A tryptophan on a β-strand, with two phenylalanines and a helix nearby, was the most distinctive residue of the site on the target, a Uma2 family endonuclease from Cytophagales. Variants of a 115-residue nanobody were ranked against this site, each step comparing one substitution with the template, the best design up to that point. All structures, and all gains and losses in binding, were computed estimates rather than measurements.

Target sequence: MVATEETVQTKPETPPVPSYLIYEVLNGQPVYYRGYRDVLAGKLDFNAIMGSSSLQSFLVSFIYGFILNNRDKKRYVPFTNEAGLHLEMNDNLAADIAIYEKGTFELTTKYFNTPPKIVIEVDIKADVSERPGAEMEYIAEKTQRLFDFGVEKVFWVLSKPRRVFVAIPDQDWIFTDWGNDVPIMEGCVLNVKKILEDEGIPY

Starting nanobody, numbered sequentially rather than by an antibody scheme: QLQLVESGGGLVQAGGSMRLSCAASRNIDFDLMGWHRQAPGKQRELVAKIYGTVPLYADSVKGRFTISRDNTKNTVYLQMNSLKVEDTAVYYCAAQNIFTPGAYWGQGTQVTVSS

A model of the two together, with the target as the first chain:
């Protein structure tokens, strides 16, 4: 009687998360678009999550427009449209608004490879854990990475709490309400409540 | 609504170590936690703060003090090594919630470093 040898079958590997769902790479780790799990589950197409919300889009547009119109034009150039920052190999971040001093950047078809002076983030577009505190962990980690790149000041405009977070390297971070004046740079004092009120949007 | 209770202070010889604890009455995952100190006749000053997982230290304590948190215990720690007489102060735990204005302070714990 000849014994038959059983063939061991390996299970199929779980497919990796497709790279088009990567929002940015922070400290060598992929950070995915908010809602990416619904795309993986077949509940949504990527088209449904790739864009900004109407609120985030308004805030970015009008904060950017305020800076564009009020900055010292001889010194500063603001950028938007999710400016890509190439920090190092396998470490790329997206910035909602990036402000450079003139002469510190080059316009090319690639991501920026020099630090902006100032970054303004409007809400969190990235998927973060639903665990309590995960949003603050992401904000802090991204902010510190931007400082390590050479950014001098980071602002977070947060619509859920209606607060602005102001961070400078090696200094205590400040949280203040949207109704308060927030100096961005010379000649630019941001007040998110005033931006909304000037456009007839209730605060 | 948030109560902070410091413990672990006391008398220590210069060059010694001490660990302070701050127990919170509720979940602190949405709070920026920190330690401040006030020496006699001086203004209260920041010692250390933790933003999520990112620490910030005053220059006078860098390399000697370590802030950490234990989310399962709603507790923040300050490990103080290589203590100096000038570290003598009342140490206060502080919390700043990102959703609500203001800060919460503990009652303080005395740290005395003798030469």
């Amino acid at each position: 009687m000849v014994a038959t040898e059983e063939t061991v079958q390996t299970k199929p590997e779980t497919p990796p998360v497709p790279s088009y769902l990567i929002y940015e790479v922070l400290n060598g780790q992929p950070v995915y678009y908010r809602g990416y799990r619904d795309v993986l589950a077949g509940k949504l197409d990527f088209n449904a999550i790739m864009g900004s919300s109407s609120l985030q889009s308004f805030l970015v547009s009008f904060i950017y427009g305020f800076i564009l119109n009020n900055r010292d034009k001889k010194r500063y150039v603001p950028f938007t449209n999710e400016a890509g920052l190439h920090l190092e190999m396998n470490d790329n971040l997206a910035a909602d608004i990036a402000i450079y001093e003139k002469g510190t950047f080059e316009l090319t078809t690639k991501y920026f490879n020099t630090p902006p002076k100032i970054v303004i983030e409007v809400d969190i577009k990235a998927d973060v854990s639903e665990r309590p505190g995960a949003e603050m962990e992401y904000i802090a980690e991204k902010t510190q990475r931007l400082f390590d790149f050479g950014v001098e000041k980071v602002f977070w405009v947060l619509s859920k709490p209606r607060r602005v977070f102001v961070a400078i390297p090696d200094q205590d971070w400040i949280f203040t309400d949207w109704g308060n004046d927030v100096p961005i740079m010379e000649g630019c004092v941001l007040n998110v409540k005033k931006i909304l009120e000037d456009e007839g949007i209730p605060y | 609504q948030l109560q902070l209770v410091e413990s672990g202070g006391g008398l220590v010889q210069a060059g010694g170590s001490m660990r302070l604890s701050c127990a919170a009455s509720r979940n602190i995952d949405f709070d920026l936690m920190g330690w401040h100190r006030q020496a006699p006749g001086k203004q209260r000053e920041l010692v250390a703060k933790i933003y999520g997982t990112v620490p910030l230290y005053a220059d006078s304590v860098k390399g000697r003090f370590t802030i950490s948190r234990d989310n399962t215990k709603n507790t923040v720690y300050l490990q103080m090594n290589s203590l100096k007489v000038e570290d003598t102060a009342v140490y206060y735990c502080a919390a700043q919630n990102i959703f609500t204005p203001g800060a919460y302070w503990g009652q303080g714990t005395q740290v005395t470093v003798s030469s």

The first step, L56N, replaced a CDR2 leucine that lay against target D170 and Q171. Its predicted effect on binding, judged against the template, was a large reduction. The variant could not be placed reliably, perhaps because a polar amide was a poor substitute for the leucine's nonpolar surface.

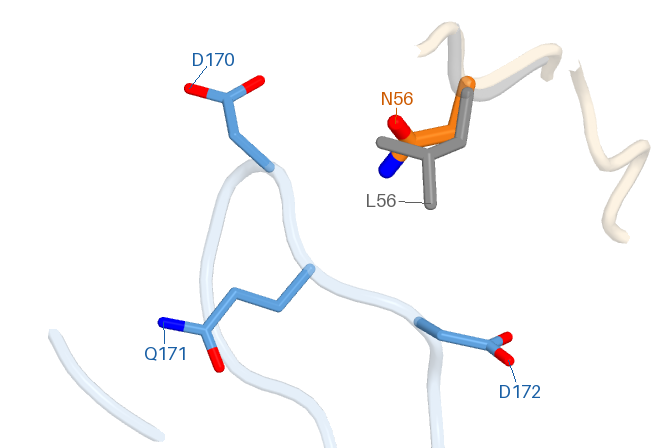
L56N laid onto the earlier pose, with the old side chain in gray, the new one in orange and target D170, Q171 and D172 in blue. These views use one predicted model apiece and draw its polar contacts as dashes; the text counts only contacts that most of the models share.

In CDR1, D29 rested on target P132. Following D29V, the modelled complex showed greatly impaired binding. No dependable arrangement emerged, and the loop may have needed the aspartate's charge or shape.

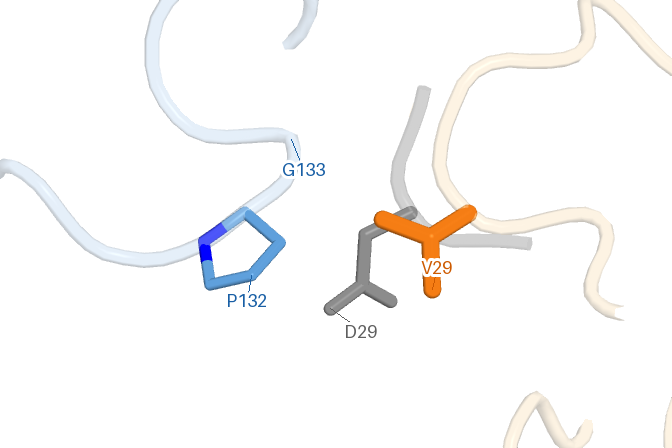
D29V beside target P132 and G133.

D29M exchanged the same neighbour of target P132 for a flexible methionine. This change sharply decreased predicted affinity. The binding geometry was again uncertain, suggesting that valine's branching had not been the only difficulty.

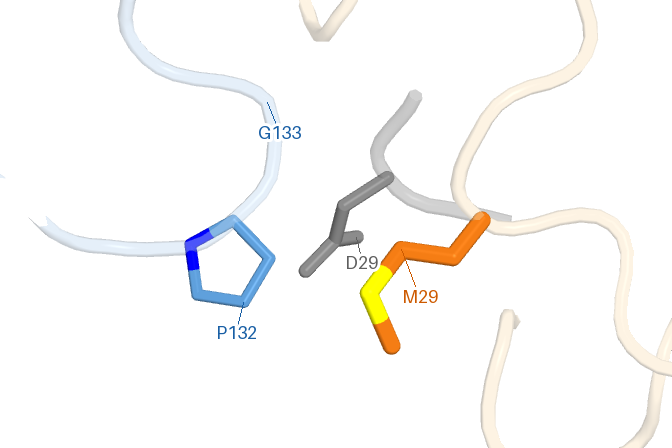
D29M beside target P132 and G133.

F99S removed a CDR3 ring that sat against target P161. Predicted affinity afterwards was much reduced. The model settled on no clear complex, plausibly because serine could not reproduce the packing of an aromatic face on proline.

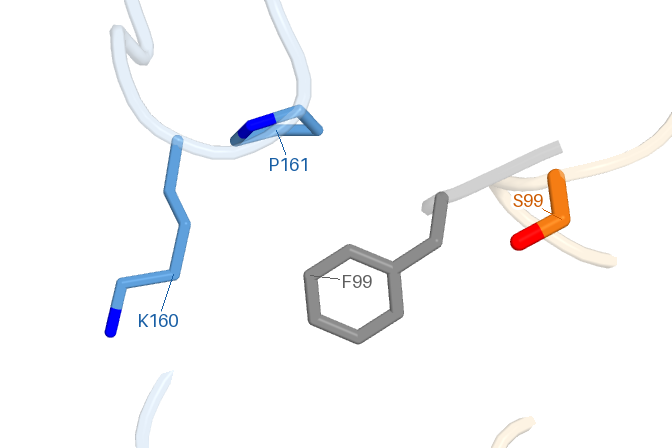
F99S with target K160 and P161.

Y51F removed the hydroxyl from a CDR2 tyrosine that hydrogen-bonded to target D172 and the backbone of W173, and also leaned on that tryptophan. The substitution was computed to favor binding, and the variant became the template. F51 nestled among target M136, I139, A140, F165, W173 and F175, while binder L56 shifted from target Q171 to W173. With no hydroxyl to satisfy, the ring was probably free to enter the hydrophobic patch between helix and strands.

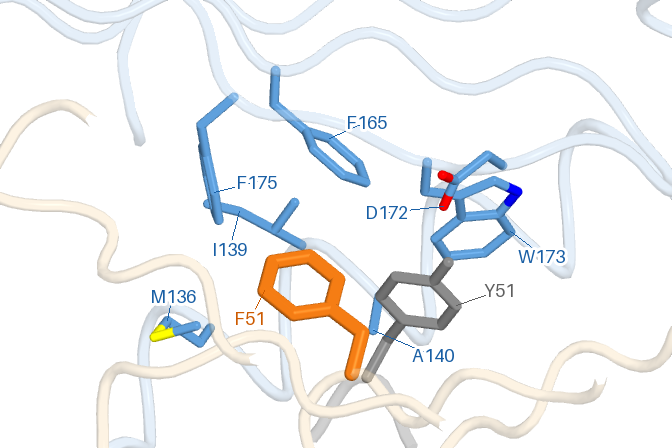
Y51F among target M136, I139, A140, F165, D172, W173 and F175.

D31W altered a CDR1 aspartate that had no persistent contact with the target. Introducing it greatly decreased the expected affinity. No trustworthy pose was obtained, so the contacts offered no explanation, although the bulky indole may have disturbed the loop.

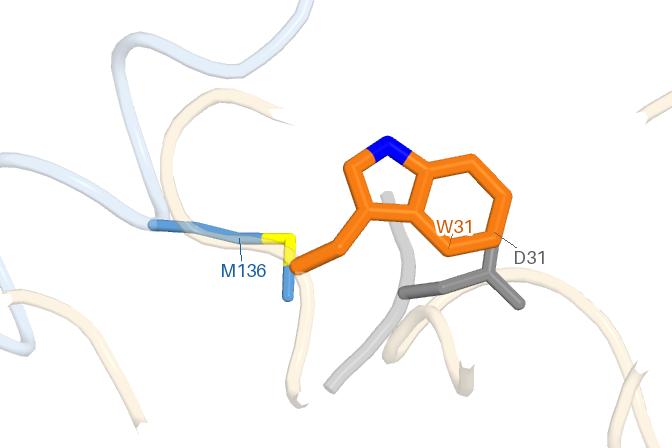
D31W near target M136.

T100S trimmed a methyl group from a CDR3 threonine whose backbone hydrogen-bonded to target R163. The predicted effect was an improvement, and the template now carried Y51F/T100S. Serine kept the backbone bond, binder H36 gained a hydrogen bond to target D172, and binder L32 came against target M136 and F175. A small relaxation of CDR3 may have reseated the binder.

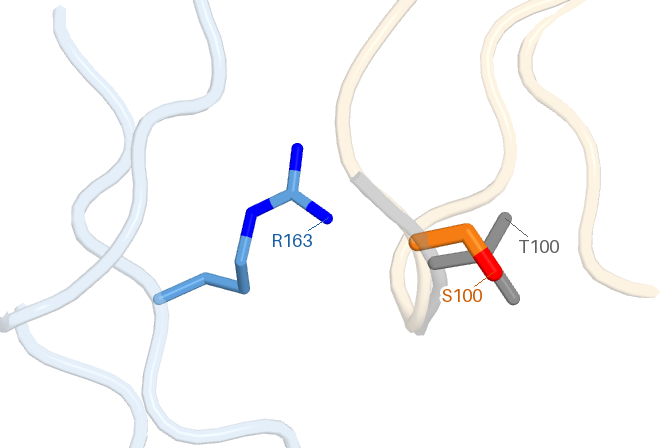
T100S with target R163.

G52 in CDR2 only grazed target E137. Following G52I, the modelled complex showed severely impaired binding. Its geometry was unresolved, and a likely cause was that this position, next to binder F51, needed glycine's small size or backbone freedom.

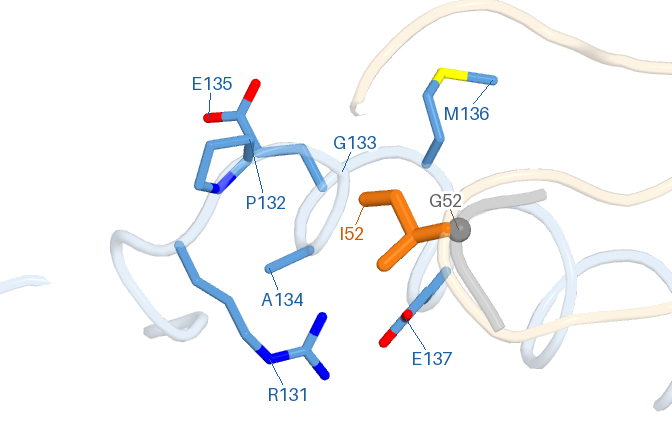
G52I laid onto the earlier pose, beside the target stretch from R131 to E137.

L56N was then applied to the newer template, in which the leucine lightly brushed target Q144 and W173. The change decreased predicted affinity. N56 hydrogen-bonded to target Q144, but binder K49 lost its salt bridge to target D172 and bonded to the backbone of Q171 instead. The new polar contacts apparently did not make up for the loss of the leucine and the ion pair.

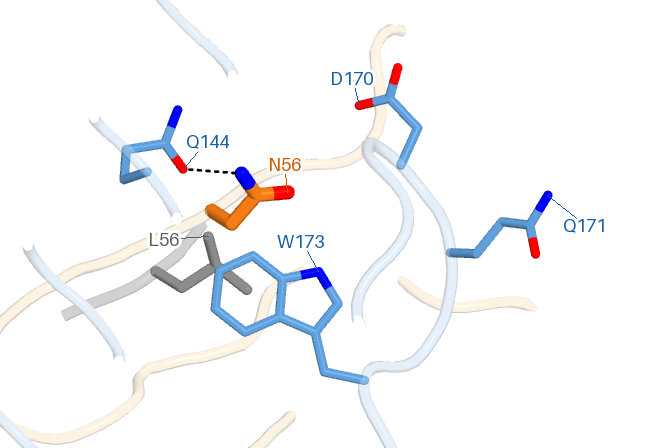
L56N with target Q144, D170, Q171 and W173.

Q96L replaced a CDR3 glutamine in marginal contact with target R163, W173 and F175. Computed affinity after this substitution was greatly reduced. The binder had no well-defined position, which suggested that the amide mattered despite its aromatic surroundings.

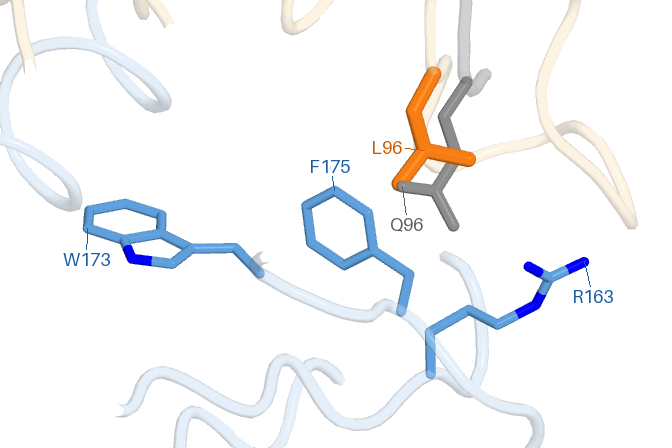
Q96L with target R163, W173 and F175.

Q96K put a positive charge in place of the same glutamine, at the edge of target R163, W173 and F175. It was predicted to be strongly unfavorable for binding. No reliable complex resulted, and repulsion from target R163 may have compounded the loss of the amide.

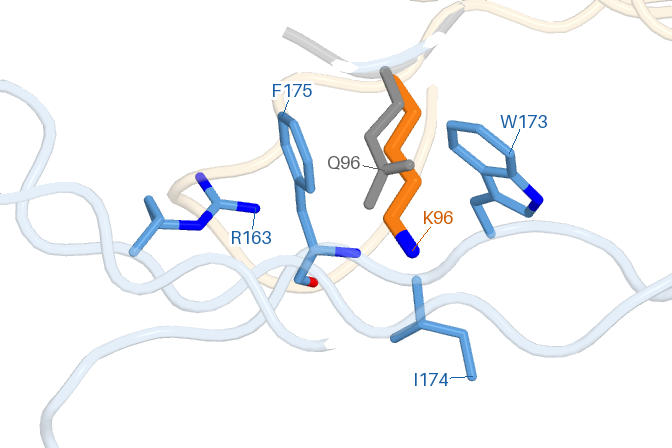
Q96K laid onto the earlier pose, with target R163, W173, I174 and F175.

T53R changed a CDR2 threonine that hydrogen-bonded to target E137 through both backbone and side chain. Introducing it decreased the modelled affinity. The arginine lay along E137 and formed a salt bridge with it, but also approached target R131. That like charge, together with the loss of the threonine's bonds, probably outweighed the new attraction.

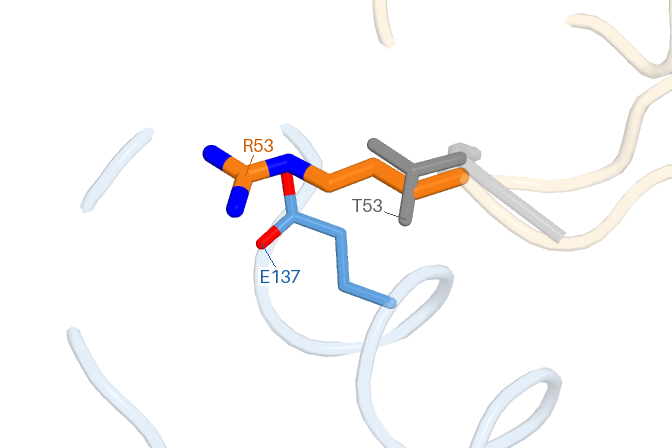
T53R with target E137, the old binder laid onto the new pose.

S100G removed the side chain of the serine whose backbone bonded to target R163. Judged against the template, the predicted effect on binding was a reduction. The backbone bond survived, while binder L32 lost its packing with target M136. Glycine may have left the loop too mobile, with serine lying usefully between it and the more restrictive threonine.

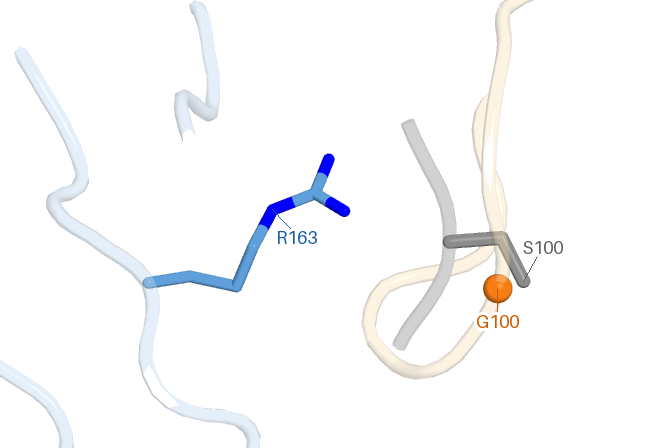
S100G with target R163.

N97 in CDR3 made only a glancing contact with target R163. Following N97D, the complex showed much poorer computed binding. The aspartate found no lasting partner despite the nearby arginine, and binder K49 gained a hydrogen bond to the backbone of target W173. These contacts did not explain so large a loss.

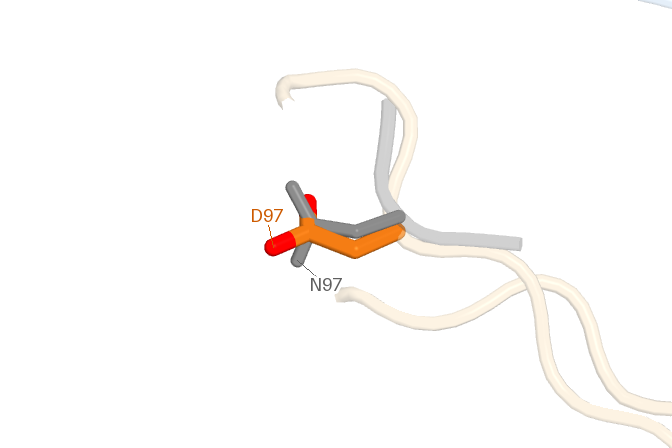
N97D, with no target residue close enough to be drawn.

G52P placed a rigid proline at the glycine that skimmed target E137. The change greatly decreased predicted affinity. As with isoleucine, the binder could not be positioned with confidence, consistent with a need for glycine's compactness or backbone angles.

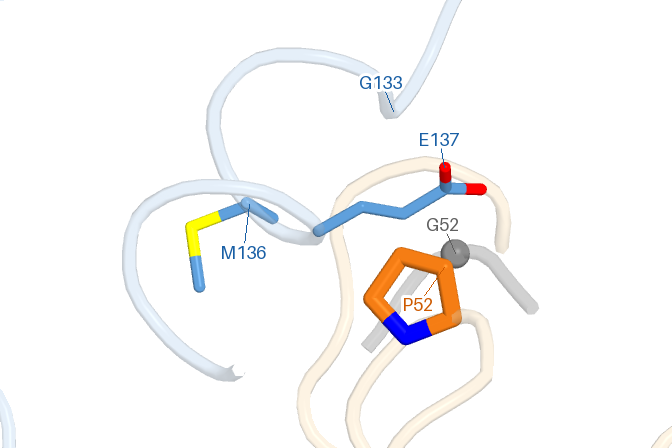
G52P near target G133, M136 and E137.

Q96Y substituted an aromatic ring for the glutamine bordering target R163, W173 and F175. Expected affinity was steeply reduced, and the pose was indeterminate. Since aliphatic, charged and aromatic replacements had all fared poorly, the position seemed to require glutamine's particular size and hydrogen bonding.

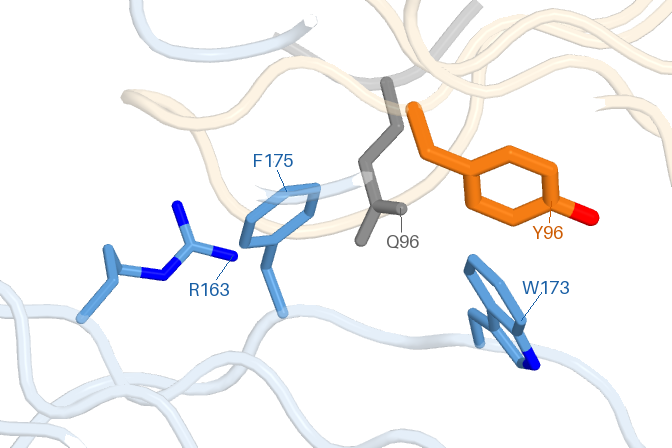
Q96Y with target R163, W173 and F175.

D29L returned to the aspartate resting on target P132. It was predicted to be unfavorable for binding. Leucine kept the proline contact, but the hydrogen bonds from binder H36 to target D172 and from the binder's T53 backbone to target E137 disappeared. Taken with valine and methionine, this suggested that a nonpolar residue here unsettled the binder's seating.

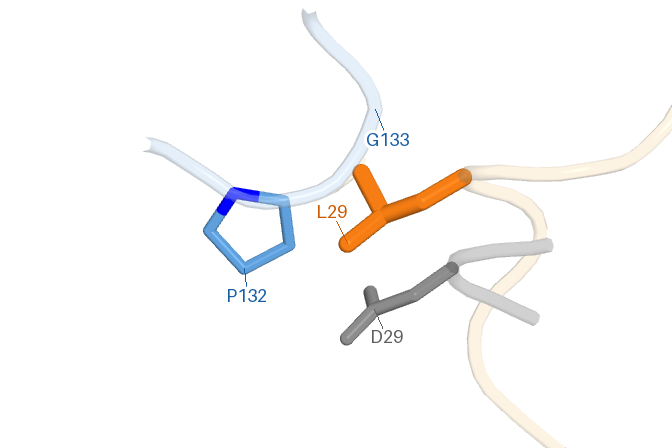
D29L beside target P132 and G133.

L32A shortened a CDR1 leucine that pressed against target M136 and F175. Introducing it greatly increased predicted affinity, and it was kept in the template. Alanine scarcely reached either residue, and binder I98 lost contact with target M136. However, binder K49 gained a hydrogen bond to the backbone of target W173, and binder T53 settled against target E137. Removing bulk may have allowed CDR2 to fit more closely, although the contacts alone did not account for the size of the gain.

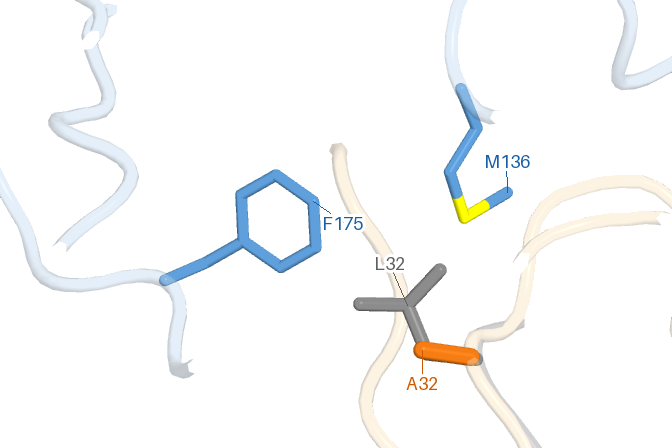
L32A with target M136 and F175.

The best design overall was L32A/Y51F/T100S, which ranked far above the start and had a confidently predicted interface.

Its sequence: QLQLVESGGGLVQAGGSMRLSCAASRNIDFDAMGWHRQAPGKQRELVAKIFGTVPLYADSVKGRFTISRDNTKNTVYLQMNSLKVEDTAVYYCAAQNIFSPGAYWGQGTQVTVSS

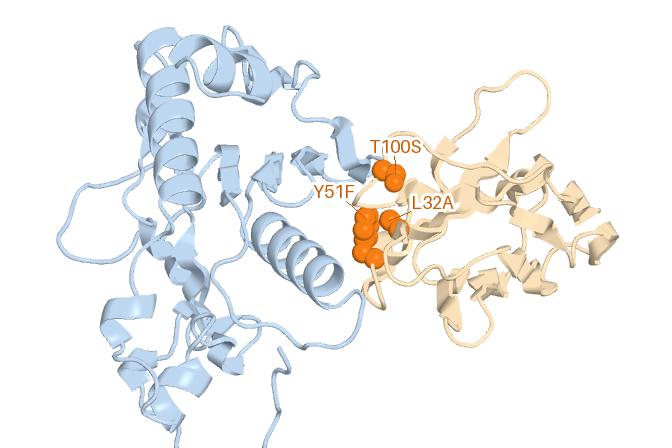
The whole final complex, with the target in pale blue, the binder in pale orange and the side chains that differ from the start as orange spheres.

The predictions favored a binder that set a plain aromatic ring, F51, into the hydrophobic patch formed by target M136, A140, F165 and W173. Around it they preferred glycine at binder position 52, a threonine at 53 hydrogen-bonding to target E137, and a nonpolar leucine at 56 against target W173. In the best model, binder H36 and K49 engaged target D172, and binder K62 paired with target D170, though these positions were never varied. CDR3 held target R163 through the backbones of N97, I98 and S100, with serine preferred at 100 over both threonine and glycine. Binder Q96 hydrogen-bonded to the backbone of target F175, and the ring of binder F99 covered target P161. In CDR1, the small alanine was preferred to leucine at 32.

The predictions disfavored hydrophobic replacements for binder D29 and D31, bulk or rigidity at 52, arginine at 53, smaller polar residues at 56 and 99, an acid at 97, and every tested replacement for Q96. Each predicted gain came from making a side chain smaller while the surrounding polar contacts were largely preserved.